# A helical minibinder against the ribonuclease VapC

The binder covered a surface of VapC, a ribonuclease from an unclassified gammaproteobacterium, where helices and loops set several arginines around a patch of nonpolar side chains.

Target sequence: MSAGFLLDTCAISEPTRTRPDAAVVAWLDQDHTAKQCYISVITVAEIQQGISRLGDVVRAGKLHTWLNNVMLPKFHGRTLDVDMDTAKLWGDMRGQAMRQGRPLTMVDSLLAATARTHGLTVVTRNVRDFETMGVEVFNPWESPR

Starting binder, 78 residues: SKKEQEEKLLKKFEELVERAKKEAKKGKKVREILKEEFEDLEWEYLINPGDELSKEIEKQIDEFKKIDKESEEELEKQ

Computed backbone of the complex, before any changes:
């Protein structure tokens, strides 16, 4: 059993969608689940990237408020930096994949390296993106709870 | 794979654009439903862009925005 969950960007931002999956939001809101969920600093970067790319000022403003006033406070103490062990694992994973002719994307492999370093299960809609990275994966969109 | 996920996303955008073209000729309430669906797909793309099909996806995004703008301008005339 893993020590908890590492949320990918789509999982943590699901509540901000106009038509969120109700089962996913309910899973995230369970008290025991919420206390065991972590995010990576790279997930914060991806969300900021998405906000910065939005052309609609009103929509971007709402998401910026959500990021700074809801998400970041909620995950204070459970936002994982890239430590030395993670950095070394990350580089090793990418280097080996490059030698095999199957390069890993930087963001997904960093998330996977973070999860492996901390013994966490990656929570994602896109299980196939992580299949070769040596992490446990959980998809709350398709899983019975 | 990452390319397979991009292909799925591109297909969703293409289908949405085709629906927008069809429904822009028929009525205004469906426009709101399509816009909500578009915004969720756009967010999905923006926070996790791929490397292979970004230009194709962005072309569909631009086309949807064009259709939406033209439809909104038509509503303002009523």
């Amino acid at each position: 059993m893993s020590a908890g969950f590492l949320l990918d960007t789509c999982a943590i931002s699901e509540p901000t969608r106009t038509r969120p999956d109700a089962a996913v939001v309910a899973w995230l809101d369970q008290d025991h689940t919420a206390k065991q969920c972590y995010i990576s600093v790279i997930t914060v970067a991806e969300i900021q990237q998405g906000i910065s790319r939005l052309g609609d000022v009103v929509r971007a403003g709402k998401l910026h408020t959500w990021l700074n006033n809801v998400m970041l406070p909620k995950f204070h103490g459970r936002t994982l930096d890239v430590d030395m062990d993670t950095a070394k694992l990350w580089g090793d994973m990418r280097g080996q994949a490059m030698r095999q002719g199957r390069p890993l994307t930087m963001v997904d492999s960093l998330l996977a390296a973070t999860a492996r370093t901390h013994g966490l299960t990656v929570v994602t809609r896109n299980v196939r993106d992580f299949e070769t990275m040596g992490v446990e994966v959980f998809n709350p969109w398709e899983s019975p709870r | 794979s990452k390319k397979e996920q991009e292909e799925k996303l591109l297909k969703k955008f293409e289908e949405l654009v085709e629906r927008a073209k069809k429904e822009a000729k028929k009525g205004k309430k469906v426009r709101e439903i399509l816009k909500e669906e578009f915004e969720d797909l756009e967010w999905e793309y923006l926070i996790n862009p791929g490397d292979e099909l970004s230009k194709e996806i962005e072309k569909q995004i631009d086309e949807f925005k064009k259709i939406d703008k033209e439809s909104e301008e038509e509503l303002e005339k009523q």

The structures came from modelling and each verdict on binding from a computed assessment of the interface, so nothing here was measured. A script chose the swaps, and each variant was built on the running best and compared with it.

## Proline 49 to tyrosine and glutamate 58 to isoleucine

The binder's Pro49, in the loop after its second helix, only grazed the target's Gln49 and Arg53. Its Glu58, in the third helix, formed a salt bridge with that arginine.

Together, the swaps were predicted to be deleterious. Tyr49 made a backbone hydrogen bond to Arg53, Ile58 had no lasting contact, and the binder's Trp43 gained a hydrogen bond to the target's Thr16. Either the lost salt bridge or the removal of a loop-stiffening proline could have been responsible.

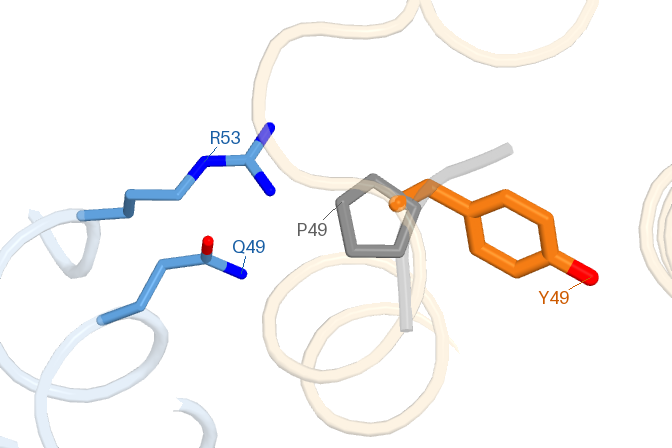
Proline 49 to tyrosine near the target's Gln49 and Arg53, with the old side chain gray, the new one orange and target residues blue. Throughout, dashed lines are the polar contacts of just the one model drawn; some don't hold up in repeat predictions, and the text doesn't count them.

## Aspartate 40 to glutamate

In the binder's second helix, Asp40 lay against the target's Arg17 and Thr18. It hydrogen-bonded to the backbone of Thr18 and Arg19 and to the Thr18 side chain, and made a backbone hydrogen bond with Arg17.

Lengthening it was predicted to be deleterious. Glu40 formed a salt bridge with Arg17, but of the hydrogen bonds only that to the Thr18 backbone remained. The binder's Lys2, Gln5 and Glu36 also lost contacts. The extra methylene probably carried the carboxylate past its best position against the loop.

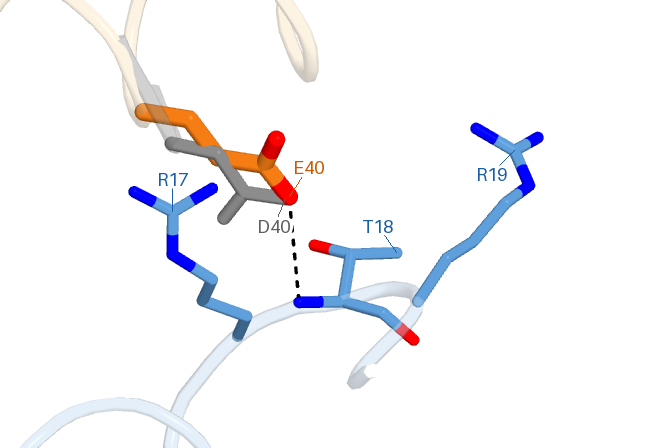
Aspartate 40 to glutamate, with the target's Arg17, Thr18 and Arg19.

## Aspartate 40 to alanine and glutamate 42 to tyrosine

Both acids sat in the binder's second helix, where Asp40 held the target's Thr18 loop and Glu42 paired with the target's Arg59.

This variant was predicted to be strongly deleterious, and no reliable bound arrangement emerged. Alanine has no side-chain hydrogen bonds to offer and tyrosine has no negative charge, so both polar attachments may have gone, though their shares could not be separated.

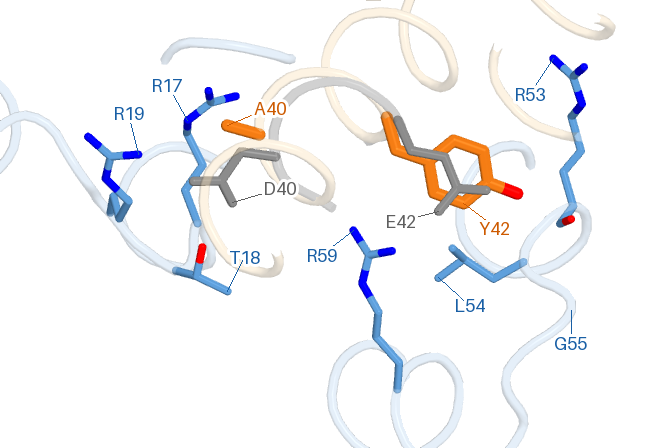
Aspartate 40 to alanine and glutamate 42 to tyrosine, overlaid on the running best's pose near the target's Arg17, Thr18, Arg19 and Arg59.

## Glutamate 42 to glutamine

Here the binder's Glu42, the salt-bridge partner of the target's Arg59, became an amide of the same length.

The prediction was neutral, and the swap was not kept. Gln42 hydrogen-bonded to Arg59, which suggested that a polar group with the same reach could stand in for the charge.

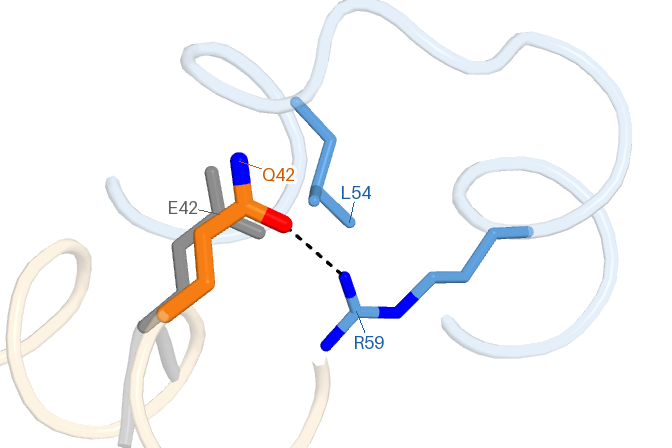
Glutamate 42 to glutamine, beside the target's Leu54 and Arg59.

## Aspartate 40 to lysine

A long, positive side chain replaced the binder's Asp40, which had hydrogen-bonded to the target loop from Arg17 to Arg19.

A deleterious effect was predicted. Lys40 merely rested against Thr18. Other contacts shifted, with the binder's Glu39 gaining a salt bridge to the target's Arg59 and its Glu36 losing a backbone hydrogen bond to Thr18. Lysine cannot accept hydrogen bonds from backbone amides, and its charge probably suited the flanking arginines poorly.

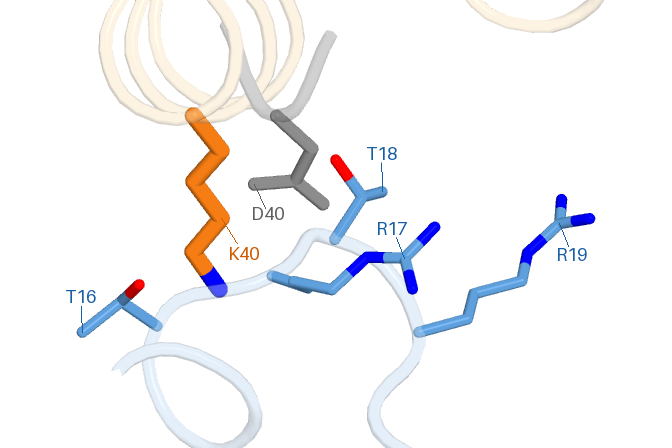
Aspartate 40 to lysine, with the target's Thr16, Arg17, Thr18 and Arg19.

## Tryptophan 43 to arginine

From the second helix, the binder's Trp43 nestled among the target's Ser13, Ile47, Gly50, Ile51, Leu54 and Leu63, and hydrogen-bonded to Ser13.

Arginine was predicted to be strongly deleterious, leaving the binder's placement uncertain. A flexible, charged chain would be expected to fill this largely nonpolar pocket badly and to pay a price for shedding water.

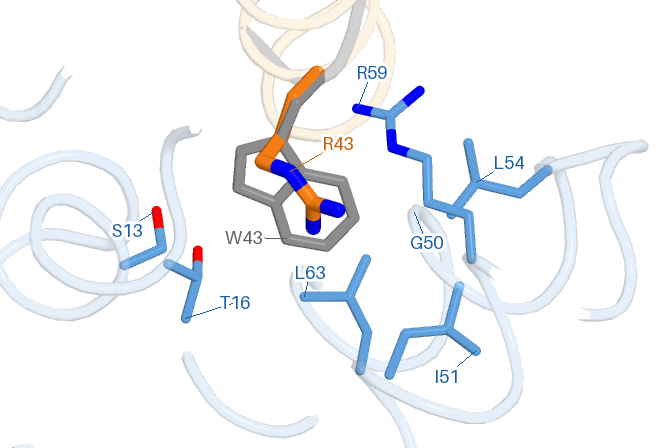
Tryptophan 43 to arginine, overlaid on the running best's pose among the target's Ser13, Gly50, Ile51, Leu54 and Leu63.

## Glutamate 58 to leucine

This swap removed the third-helix carboxylate through which the binder's Glu58 paired with the target's Arg53.

It came out as neutral in the prediction and was not carried forward. Leu58 made no persistent contact, and the binder's Glu4 lost its salt bridge to the target's Arg128. The Arg53 bridge thus seemed dispensable, which cast suspicion on Tyr49 in the earlier double swap, although that variant had isoleucine at position 58.

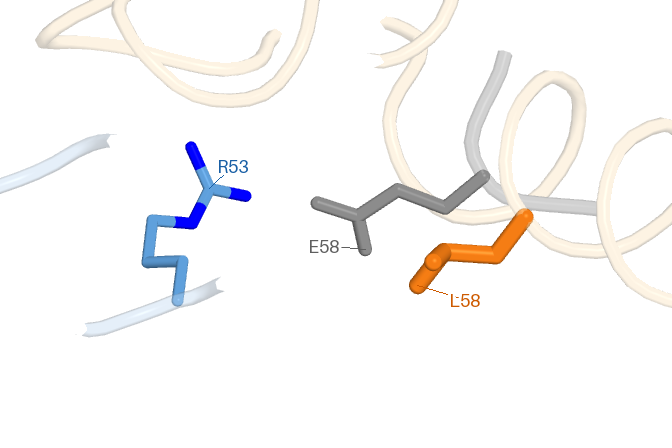
Glutamate 58 to leucine, near the target's Arg53.

## Aspartate 40 to isoleucine

The binder's Asp40, with its hydrogen bonds to the target's Thr18 loop, gave way to a branched hydrocarbon.

The predicted effect was strongly deleterious, and the complex could not be modelled with confidence. Isoleucine would probably have covered the loop's polar groups while offering them no partner.

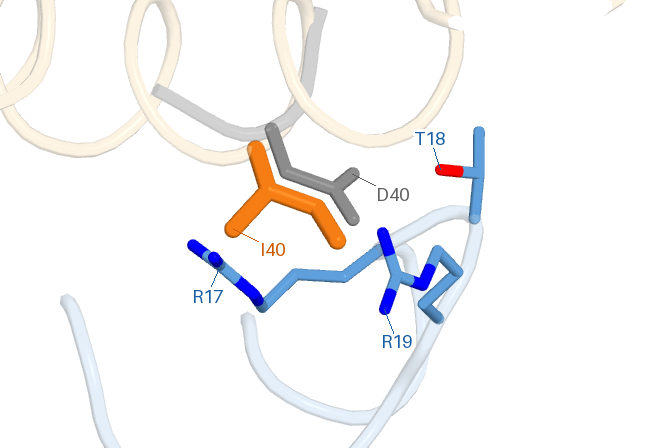
Aspartate 40 to isoleucine, overlaid on the running best's pose beside the target's Arg17, Thr18 and Arg19.

## Aspartate 40 to threonine

A small side chain bearing a hydroxyl took the place of the binder's Asp40 opposite the target's Arg17, Thr18 and Arg19.

Threonine was predicted to be deleterious. It kept no steady hold on the target, and the binder's Lys2 and Glu4 lost their salt bridges to the target's Asp108 and Arg128. A short hydroxyl apparently could not reproduce the carboxylate's hydrogen bonds.

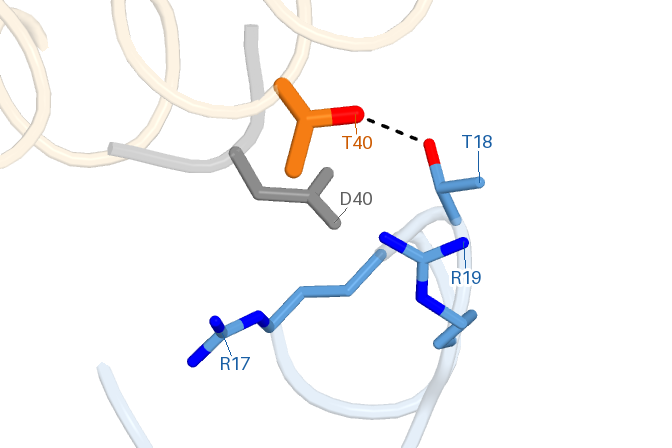
Aspartate 40 to threonine, with the target's Arg17, Thr18 and Arg19.

## Glutamate 37 to phenylalanine and leucine 46 to methionine

On the binder's second helix, Glu37 formed a salt bridge with the target's Arg19. Leu46, further along, leaned on the target's Arg53 and Leu54 and made a backbone hydrogen bond with its Gln49.

The pair was predicted to be strongly deleterious and yielded no trustworthy complex. The missing charge, a looser fit of the flexible methionine, or both may have been the cause.

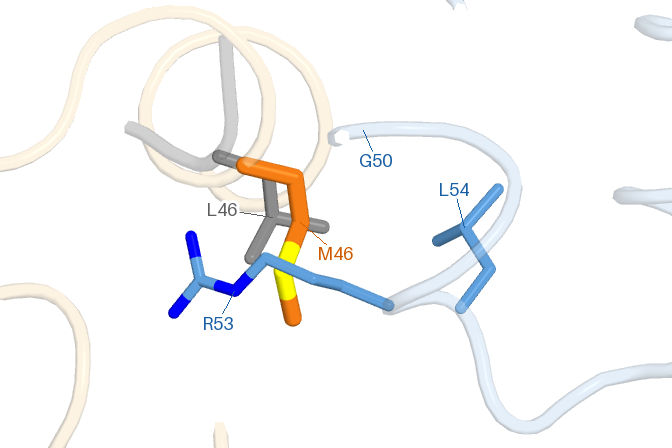
Leucine 46 to methionine, near the target's Gly50, Arg53 and Leu54.

## Glutamate 42 to aspartate

The binder's Glu42, which reached the target's Arg59, was shortened by a methylene while keeping its charge.

Modelling predicted a strongly deleterious effect and found no dependable binding position. Since glutamine had been tolerated, reach seemed to matter more than charge. Aspartate's weaker preference for helices may also have contributed.

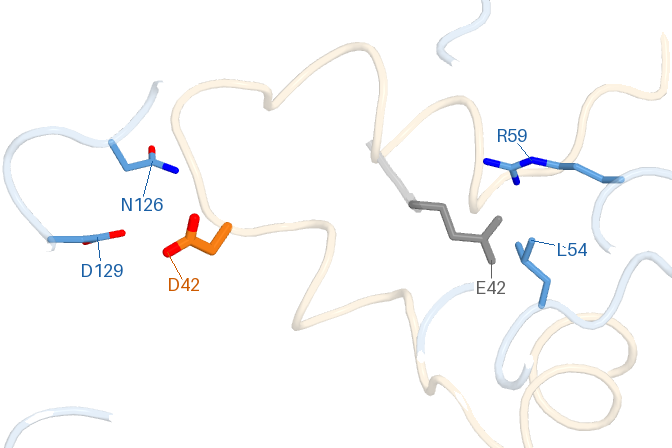
Glutamate 42 to aspartate, overlaid on the running best's pose with the target's Leu54, Arg59, Asn126 and Asp129.

## Glutamate 15 to lysine and aspartate 62 to lysine

Neither the binder's Glu15, in the first helix, nor its Asp62, in the third, had a regular partner on the target.

Reversing both charges was predicted to be neutral, so the starting design remained the running best. The lysines also stayed clear of the target, which probably explained the indifference.

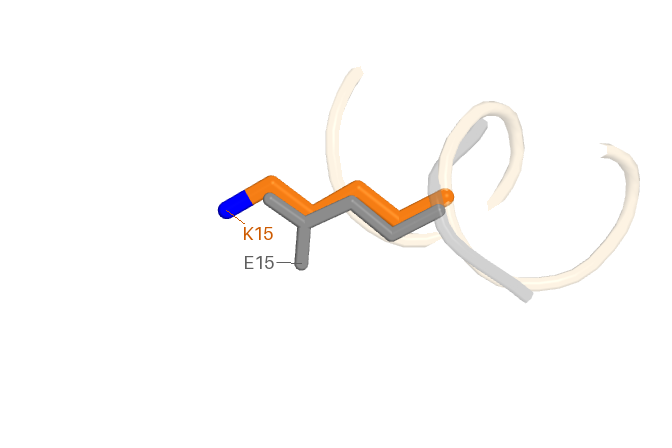
Glutamate 15 to lysine, with no target residue close enough to be drawn.

## Glutamate 4 to phenylalanine and isoleucine 47 to valine

The binder's Glu4, early in the first helix, formed a salt bridge with the target's Arg128. The binder's Ile47, in the second helix, touched the target's Thr9 and Cys10.

This combination was predicted to be beneficial and became the running best. Phe4 lay against Arg128, while Val47 contacted the target's Thr9 and Glu46 and made a backbone hydrogen bond with its Gln49. An aromatic ring can stack on arginine, and the smaller valine may have let the helix settle differently, but neither swap was tested alone.

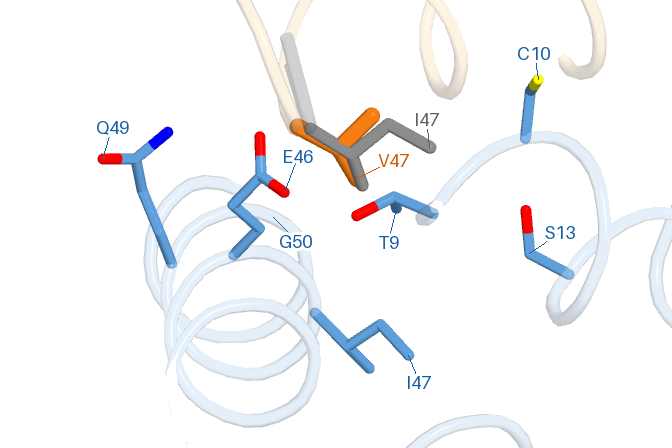
Isoleucine 47 to valine in the binder, near the target's Thr9, Cys10, Glu46 and Gln49.

## Glutamine 60 to leucine

The binder's Gln60 sat in the third helix without any stable contact with the target.

Leucine was predicted to be beneficial and joined Phe4 and Val47 in the running best. Leu60 did not engage the target either. Elsewhere, the binder's Lys3 gained a salt bridge and its Gln5 a backbone hydrogen bond to the target's Asp129, and its Lys8 hydrogen-bonded to the target's Asn126. Val47 lost its backbone hydrogen bond. Leucine may have steadied the binder's fold, but the contacts did not establish a cause.

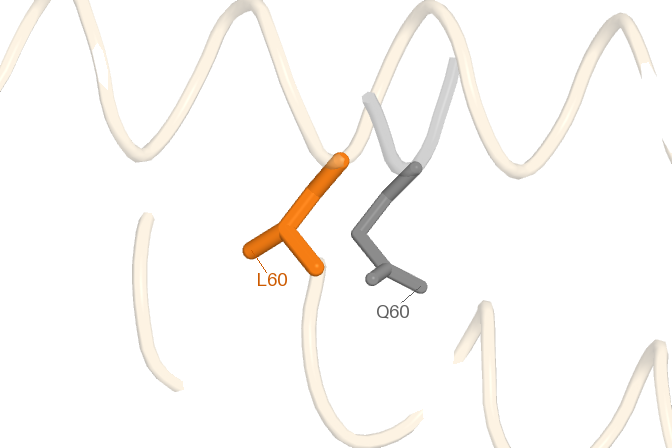
Glutamine 60 to leucine, with no target residue within drawing range.

## Glutamate 36 to asparagine

In the second helix, the binder's Glu36 rested on the target's Thr18 and made a backbone hydrogen bond with it.

A beneficial effect was predicted, and Asn36 was added to the running best. It made the same contacts as glutamate, so these did not explain the gain. One possibility was that a neutral residue eased repulsion among the binder's neighboring acids.

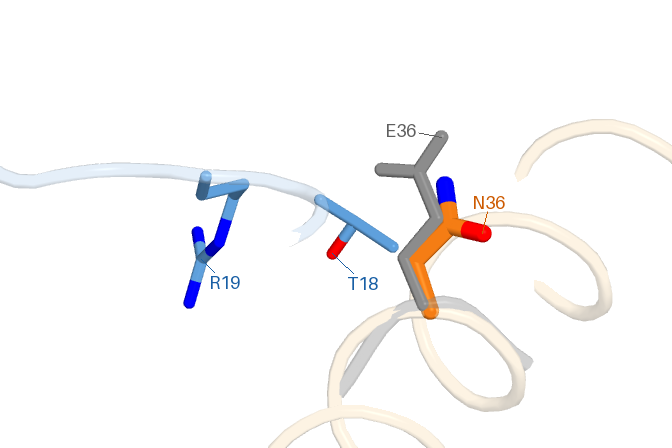
Glutamate 36 to asparagine, beside the target's Thr18 and Arg19.

## Asparagine 36 to glutamate and valine 47 to isoleucine

These swaps restored two starting residues in the binder. Asn36 had touched the target's Thr18, and Val47 the target's Thr9 and Glu46.

The reversal was predicted to be deleterious and was dropped. Glu36 kept the Thr18 contacts and added a salt bridge to the target's Arg19, while the binder's Ile47 touched only Thr9. The binder's Trp43 traded its hydrogen bond to the target's Ser13 for one to Thr16, and its Lys3 lost the salt bridge to the target's Asp129. Undoing the favorable Asn36 might have accounted for the decline by itself, so valine's contribution stayed unresolved.

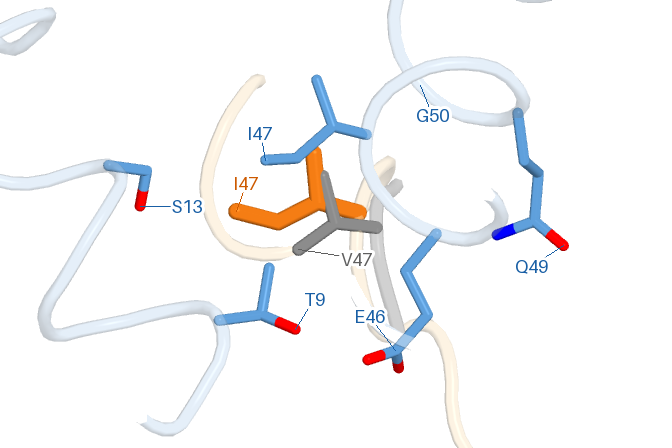
Valine 47 to isoleucine in the binder, near the target's Thr9, Ser13, Glu46 and Gln49.

## Serine 1 to threonine and aspartate 40 to isoleucine

At the binder's amino terminus, Ser1 touched the target's Thr105. The binder's Asp40 still hydrogen-bonded to the target's Thr18 and Arg19.

The prediction for this variant was strongly deleterious, with no credible docked structure. Ile40 alone had done the same to the starting design, making it the likelier cause.

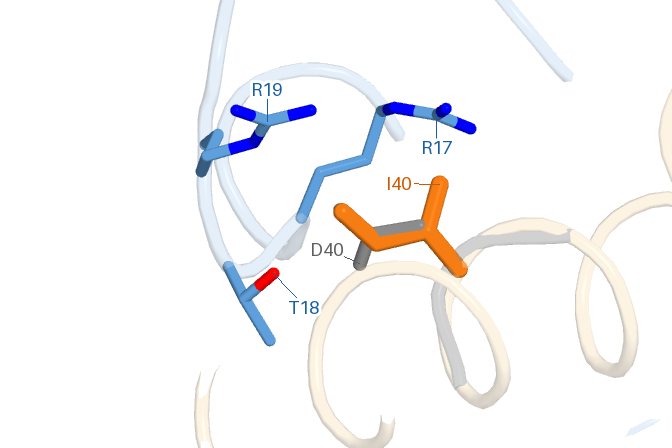
Aspartate 40 to isoleucine, overlaid on the running best's pose at the target's Arg17, Thr18 and Arg19.

## The resulting design and what VapC favored

The best design overall carried glutamate 4 to phenylalanine, glutamate 36 to asparagine, isoleucine 47 to valine and glutamine 60 to leucine. Its interface was modelled with confidence, and it was predicted to bind far better than the starting design.

Final binder: SKKFQEEKLLKKFEELVERAKKEAKKGKKVREILKNEFEDLEWEYLVNPGDELSKEIEKLIDEFKKIDKESEEELEKQ

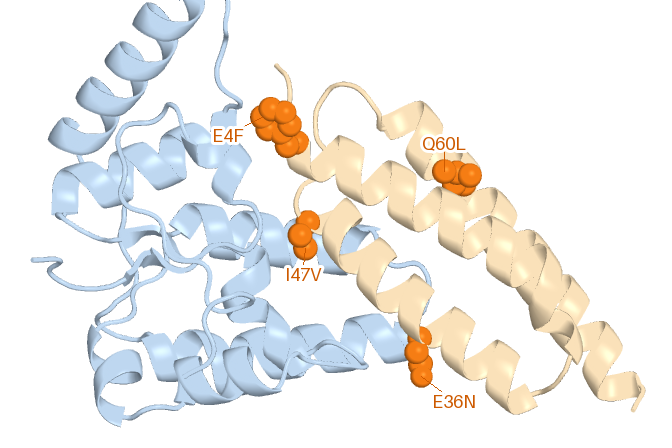
The whole final complex, with the target pale blue, the binder pale orange and the side chains that differ from the start as orange spheres.

The predictions favored an interface carried by the binder's second helix. Position 40 called for aspartate, whose short carboxylate fitted the target's Thr18 loop. Position 43 favored tryptophan over arginine in the pocket lined by the target's Ile47, Ile51, Leu54 and Leu63. Position 42 needed a polar side chain long enough to reach the target's Arg59, with glutamate and glutamine both serving.

Around that core, the predictions preferred asparagine at binder position 36 and leucine at position 60, away from the target. Phe4 against the target's Arg128 and Val47 against its Thr9 and Glu46 were supported only as a pair. The binder's Glu37, Leu46 and Pro49 seemed safest left alone, although each was changed only alongside another residue.

The predictions argued against replacing Asp40, putting a positive charge in the tryptophan pocket or shortening the side chain at position 42. Despite the target's many arginines, salt bridges were a poor guide, since the one from Glu58 was expendable and new ones appeared in variants predicted to bind less well.